Nanobody design against a DUF2963 domain-containing protein

The target is a DUF2963 domain-containing protein from Candidatus Phytoplasma solani.

Target sequence: MVRPLKTINNQRRIKKMQKAKEYQTINYQSDGKTINFIEEFDPSTDKPVKTTFYQSDGTTVDYISEFDPSTRKIVKVTNFQQDGTTVDSISDFDPSTGKKVKTINYRSDGTIIDIFNF

Starting nanobody, numbered sequentially: QVQLVESGGGLVQAGGSLRLACIASGRPFSKFVMAWFRQAPGKEREFVAAIRRYSEFVYYGESVKGRFTISRDNAKNTVYLQMNRLKPEDTAVYFCAADDFLPPYYLSADGFDFWGQGTQVTVSS

Here is the predicted structure of the unmutated complex.
């Protein structure tokens, strides 16, 4: 059985629902201070639209997941290289099934290494 | 494409240890989140452990936390599962899995695109 990561998020979400301009929650690493990931929500549905995952330092981006607002399925993942700013790959997903459709892999100079169609 | 081949399974007495290995070929191993799942007869695949590609974030299923350790060796394109203090309940086929990212809320088999064929672990009482 997998321990859910949502325990800390639930405590933070209660306060978020009372403020229209605070549409995000922060999940922390086990130290309770270093960011693991941040979720951004659609205020009308209270569902995730974007999640930013950080590396162990809590400040350098690892990857970003984006969700379709109507189906709430993942539609795009942008993976970054270890610098947190250079795109490593972009994966697109079918918004109706949540299945991966295409991945474009990049070199550090921004040129394409390959394209995988699923 | 990616191929994943597990090894290290076998028969062991309760309280014993095994070390599973999974060797990846194809796309660069360092770009993958790697995971272990297990499936006992008549049950769904159960998440065991995962390790993220850059920061060595490790995740464990509750039933194995404290007993199992996941690790990776990027130079050998290999992920390991060290299983200590094994119990009969750990008897299952263990599968290696890989994907480009690790969703935070569903460490389920549906989130992984690439799979090995599995290796049997049997723990006798």
């Amino acid at each position: 059985m997998v321990r859910p990561l949502k325990t800390i998020n639930n405590q933070r979400r209660i306060k978020k629902m009372q403020k229209a301009k605070e549409y995000q929650t922060i999940n922390y690493q086990s130290d309770g201070k270093t960011i693991n990931f941040i979720e951004e929500f659609d205020p009308s549905t209270d569902k995730p639209v974007k999640t930013t995952f950080y590396q162990s330092d809590g400040t350098t981006v690892d990857y970003i997941s984006e969700f379709d607002p109507s189906t709430r399925k993942i539609v795009k993942v942008t993976n970054f290289q270890q610098d947190g700013t250079t795109v490593d790959s972009i994966s697109d997903f079918d918004p109706s099934t949540g299945k991966k459709v295409k991945t474009i892999n990049y070199r550090s100079d921004g040129t394409i290494i390959d394209i995988f169609n699923f | 494409q990616v191929q994943l081949v597990e090894s290290g399974g076998g028969l062991v007495q309760a309280g014993g240890s095994l070390r599973l290995a999974c060797i990846a070929s194809g796309r660069p191993f360092s770009k993958f989140v790697m995971a272990w799942f297990r499936q006992a007869p008549g049950k769904e695949r159960e998440f065991v452990a995962a390790i993220r590609r850059y920061s060595e974030f490790v995740y464990y299923g509750e039933s194995v936390k404290g007993r199992f350790t996941i690790s990776r060796d990027n130079a050998k394109n290999t992920v390991y599962l060290q299983m200590n203090r094994l119990k009969p309940e750990d008897t299952a086929v263990y599968f290696c899995a890989a994907d480009d990212f690790l969703p935070p809320y569903y460490l389920s088999a549906d989130g992984f695109d690439f799979w090995g064929q599995g290796t049997q672990v049997t723990v006798s009482s």

Nothing here was tested in a laboratory; all structures and effects on binding are computed predictions.

1. The starting nanobody is the first template. Its CDR2 residue R53 forms salt bridges with target D62 and D88, and hydrogen bonds with N79 and the F80 backbone. What does R53G do?

Result: The change is predicted to impair binding, and the variant has no reliable docked structure. Glycine offers neither charge nor reach, which suggests that arginine anchors the nanobody at this acidic patch.

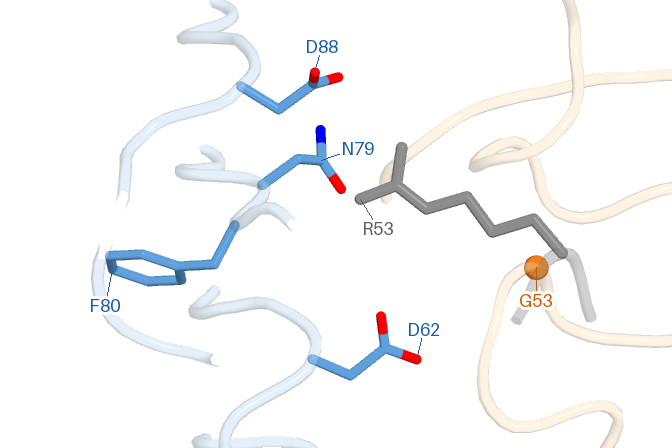
R53G near target D62, N79, F80 and D88, with the old side chain gray, the new one orange and target residues blue. The close-ups each come from a single predicted structure, whose polar contacts are dashed; the text goes by what most predictions agree on, which may be fewer bonds.

2. Binder K31 in CDR1 pairs with target D88, Y59 in CDR2 grazes target N36, and F101 in CDR3 rests on target Y63, I74, V77 and F93. How does a variant with K31E, Y59R and F101L fare?

Result: It scores below the template, and its placement is uncertain. Glutamate may repel D88 and leucine may underfill the hydrophobic patch, but the effects cannot be separated.

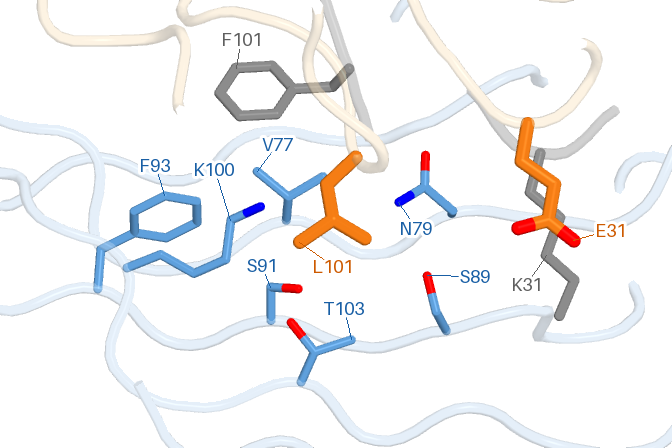
F101L and K31E, with target V77, N79, F93 and K100.

3. Binder K31 and R53 both pair with target D88, while L107 in CDR3 touches target V2. What follows from K31Y, R53Y and L107W?

Result: A weaker binder is expected, and no dependable pose emerges. Tyrosines cannot replace the salt bridges, a plausible cause, though the bulky tryptophan may contribute.

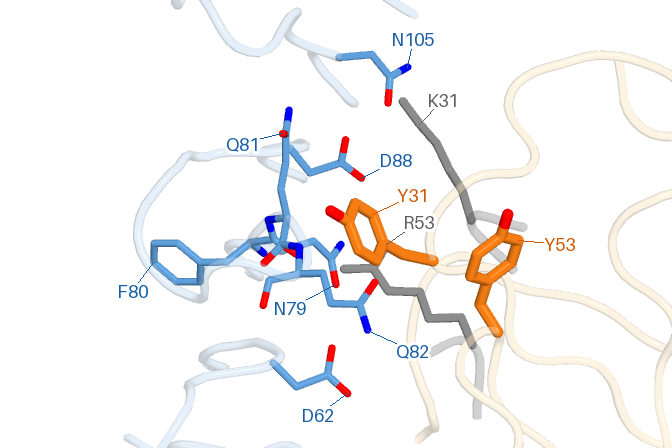
R53Y and K31Y laid onto the template's pose, near target D62, N79 and D88.

4. Binder R52 in CDR2 forms a salt bridge with target D62 and hydrogen bonds with N36 and the Y54 backbone. Binder Y59 skims target N36, and L107 meets target V2. What is the effect of R52N, Y59F and L107I?

Result: The set is predicted to be deleterious and leaves the docking unresolved. The short, neutral asparagine is the likeliest cause, since the other changes are conservative, but it is not tested alone.

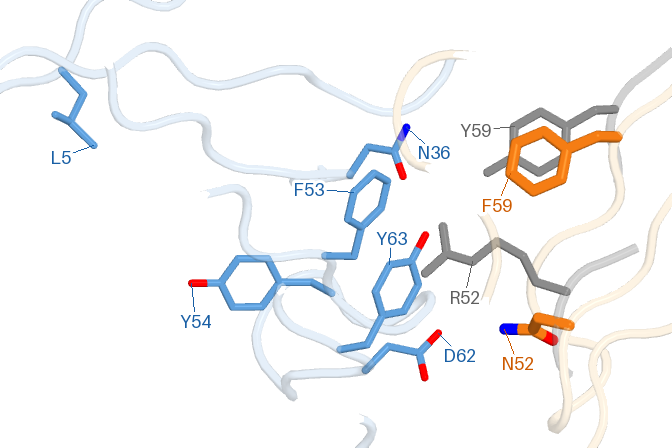
R52N and Y59F, with target N36, Y54, D62 and Y63.

5. Binder D99 in CDR3 forms a salt bridge with target K100. How does D99H compare?

Result: It is predicted to be neutral, so the template stays. Histidine only brushes K100, and binder Y54 gains contact with target Q82. The bridge seems dispensable, perhaps because binder D100 and D113 also pair with that lysine.

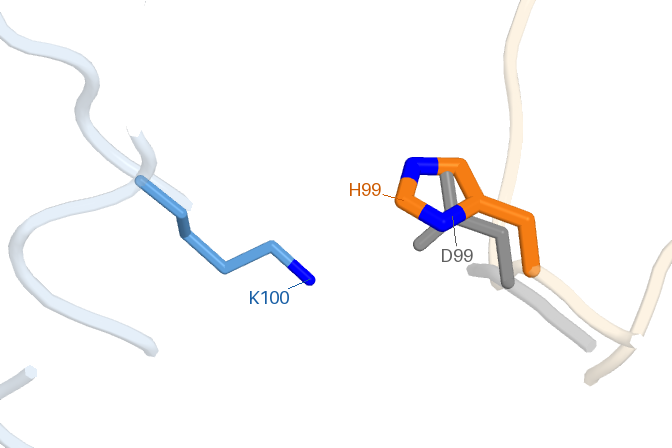
D99H beside target K100.

6. In CDR2, R52 and R53 both pair with target D62, and F57 lies against target Q29, Q55 and S56. What happens with R52H, R53N and F57S?

Result: These changes are expected to reduce affinity, and the complex cannot be modelled with confidence. Losing both arginines probably leaves the acidic patch poorly matched; the serine's share is unknown.

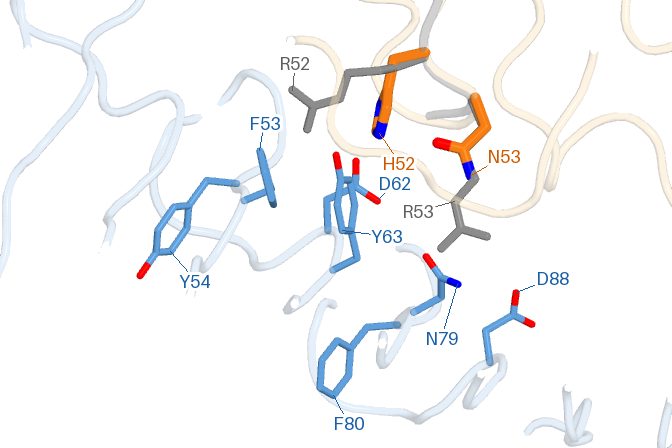
R52H and R53N laid onto the template's pose, near target D62, Y63, N79 and D88.

7. Binder F57 covers the target loop residues Q29, Q55 and S56. What does F57I do on its own?

Result: It is predicted to improve binding, and the variant becomes the template. Isoleucine keeps Q29 and S56 but lets go of Q55. Binder Y54 now reaches target Q82, and binder D100 hydrogen bonds with target N79. A smaller side chain may let the binding loops settle more closely.

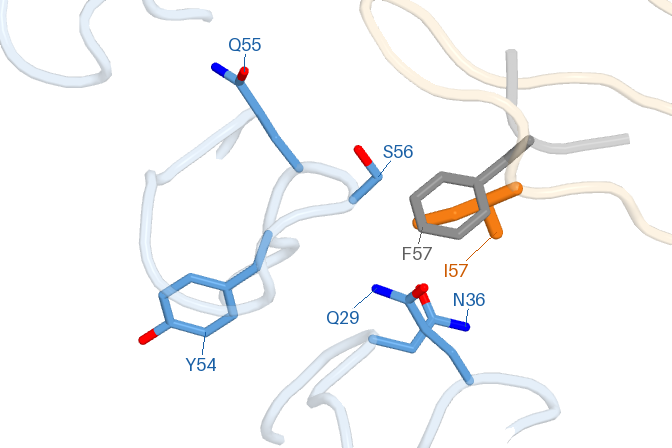
F57I with target Q29, Q55 and S56.

8. Binder Y54 in CDR2 sits against target Q55, Q81 and Q82, while Y105 in CDR3 touches and hydrogen bonds with target E39. How do Y54F and Y105G fare together?

Result: The variant scores above the template and replaces it. F54 keeps the glutamine contacts, so the hydroxyl appears unnecessary, and binder S55 gains target Q55. G105 has no lasting contact, binder R53 and D100 each lose a hydrogen bond to target N79, and binder K31 sits less snugly on target D88. The contacts do not explain the gain.

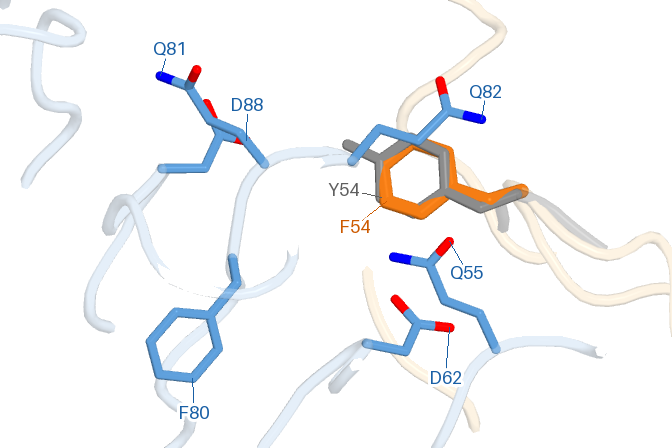
Y54F with target Q55, D62, Q81 and Q82.

9. Binder S55 touches target Q55 and S56, whereas its neighbor E56 and CDR3 residue P103 have no persistent target contact. What comes of S55G, E56G and P103N?

Result: The variant is expected to be a stronger binder and is carried forward. G56 grazes target S56, while G55 and N103 stay clear of the target. Binder R52 gains packing against target Y63, and F54 against target D62. Flexible glycines may help CDR2 fit, and removing a negative charge near an acidic surface could also help, though no change is isolated.

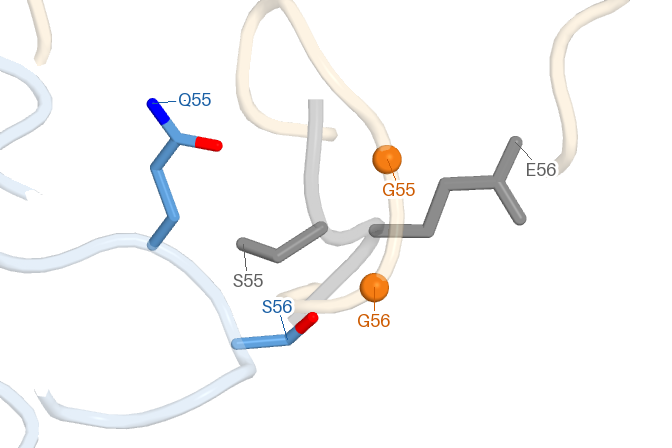
S55G and E56G beside target Q55 and S56.

10. Binder F54 lies on target Q55, D62, Q81 and Q82, Y59 is at the edge of target N36, and F101 covers the hydrophobic patch around target V77. What do F54V, Y59F and F101V do?

Result: They are predicted to impair binding severely, with no trustworthy pose remaining. Valines probably cannot cover the surfaces that the two rings did, although either loss could dominate.

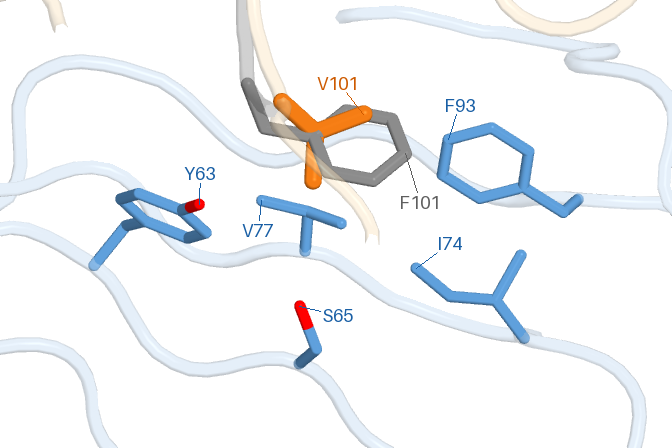
F101V with target Y63, I74, V77 and F93.

11. Binder R53 bridges target D62 and D88, and F54 spans target D62 and the nearby glutamines. How does R53G with F54A compare?

Result: The variant scores far below the template. G53 makes no stable contact, and A54 retains only target Q55. Binder K31 shifts from target D88 to D62 and the F80 backbone, and binder I57 leaves target Q29. The nanobody appears to slip, with lysine a poor stand-in for the missing arginine.

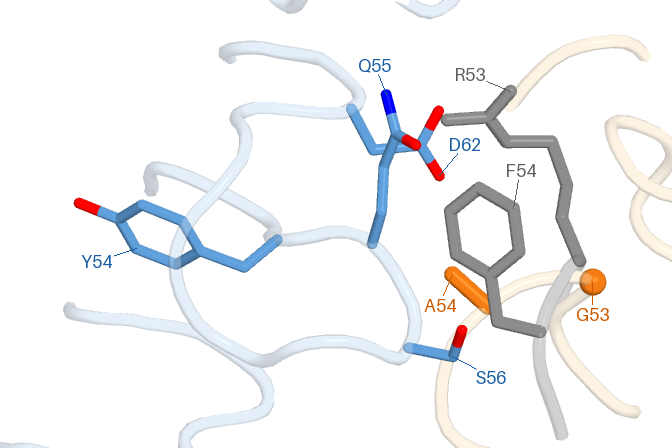
F54A and R53G near target Q55, S56 and D62, with the old binder laid onto the new pose.

12. Binder D99 pairs with target K100, while V33 in CDR1 and G105 have no steady partner on the target. What is the effect of V33A, D99N and G105F?

Result: The combination is expected to enhance affinity and becomes the template. N99 hydrogen bonds with K100, F105 packs against target F37 and E39, and A33 remains out of contact. Binder R27 gains a salt bridge with target D114, and R52 a hydrogen bond with target Y63. The added aromatic packing may help, but the credit cannot be divided.

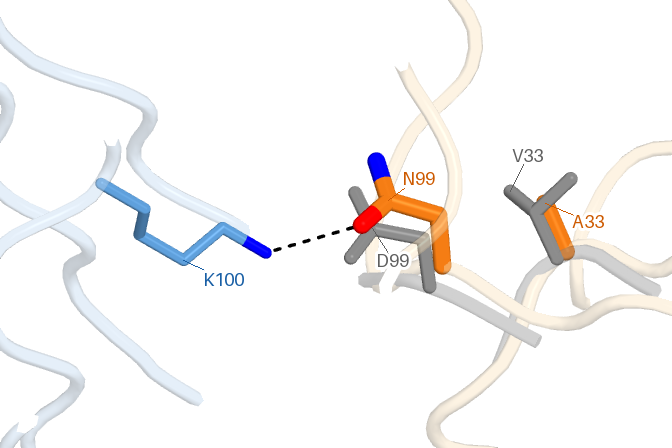
D99N and V33A, with target K100.

13. Binder K31 engages target D88 and N105, D100 engages target N79, S91 and K100, and the L102 backbone hydrogen bonds with target Y63. How do K31H, D100S and L102V fare?

Result: The variant is expected to be a weaker binder and is set aside. H31 hardly reaches D88, S100 holds only N79, and V102 preserves the backbone bond. Binder R52 also loses its hydrogen bond to target Y63, and P104 its contact with target F37. The lost salt bridges are a likely explanation.

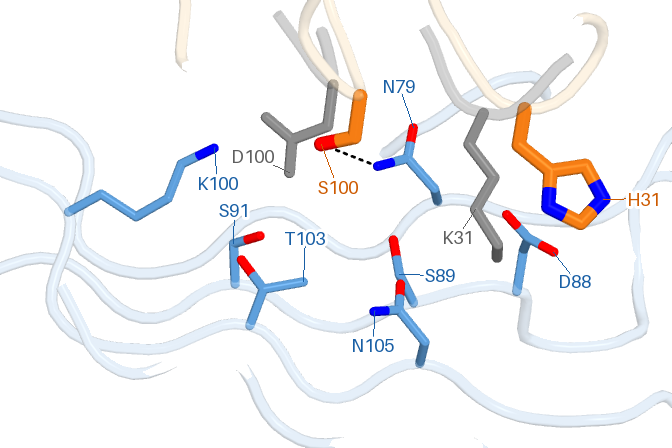
D100S and K31H, with target N79, D88, S91, K100 and N105.

14. Binder F101 rests on target Y63, I74, V77 and F93, and F105 on target F37 and E39. What do F101Y and F105Y do?

Result: The variant scores about level with the template, which is retained. Both rings keep their partners, and Y105 adds a hydrogen bond to E39. That bond may merely replace one with water, leaving the rings to do the work.

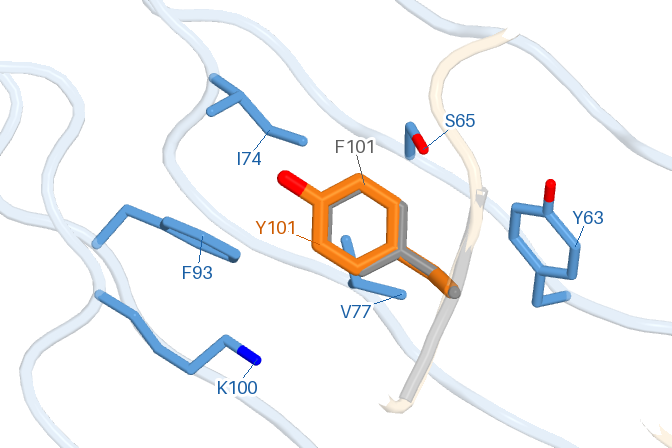
F101Y with target Y63, I74, V77 and F93.

15. Binder R53 engages target D62, N79, F80 and D88, F54 lies on target D62 and the glutamines, and G56 skims target S56. What follows from R53I, F54W and G56I?

Result: The set is predicted to be strongly deleterious. I53 makes only faint contact with D62 and N79, and binder R52 loses target Y63. W54 keeps its packing and adds a hydrogen bond to D62, I56 packs on S56, and binder K31 on D88. These gains apparently cannot offset the missing arginine, and the added bulk may itself strain CDR2.

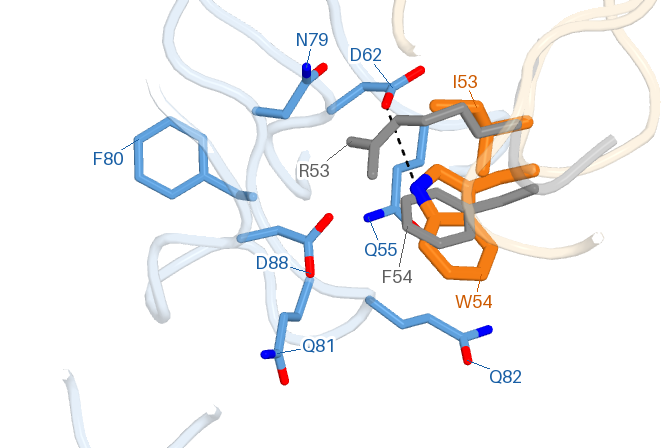
F54W and R53I, with target Q55, D62, N79, Q82 and D88.

The best design is variant 12, carrying V33A, Y54F, S55G, E56G, F57I, D99N, P103N and Y105F. It scores far above the starting nanobody, and its interface is predicted with confidence.

Final sequence: QVQLVESGGGLVQAGGSLRLACIASGRPFSKFAMAWFRQAPGKEREFVAAIRRFGGIVYYGESVKGRFTISRDNAKNTVYLQMNRLKPEDTAVYFCAANDFLNPFYLSADGFDFWGQGTQVTVSS

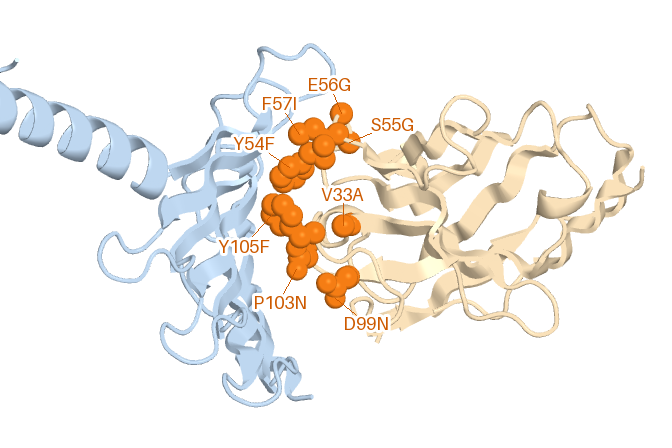
The final complex, with the target pale blue, the binder pale orange and side chains that differ from the start as orange spheres.

The predictions favor long, positive side chains at binder positions 31, 52 and 53, facing target D62 and D88. The evidence is clearest for R53, the only one changed alone. They also favor aromatic rings at binder 54 against the target's glutamines, at 101 on target Y63, I74, V77 and F93, and more tentatively at 105 on target F37 and E39. Phenylalanine suffices at all three.

In CDR2, isoleucine is preferred to phenylalanine at 57, and glycines suit 55 and 56. Near target K100, the predictions support keeping binder D100, while position 99 tolerates neutral polar residues. They argue against removing the positive charges, placing an acid beside target D88, or shrinking the rings at binder 54 and 101, though most of this evidence comes from combined changes.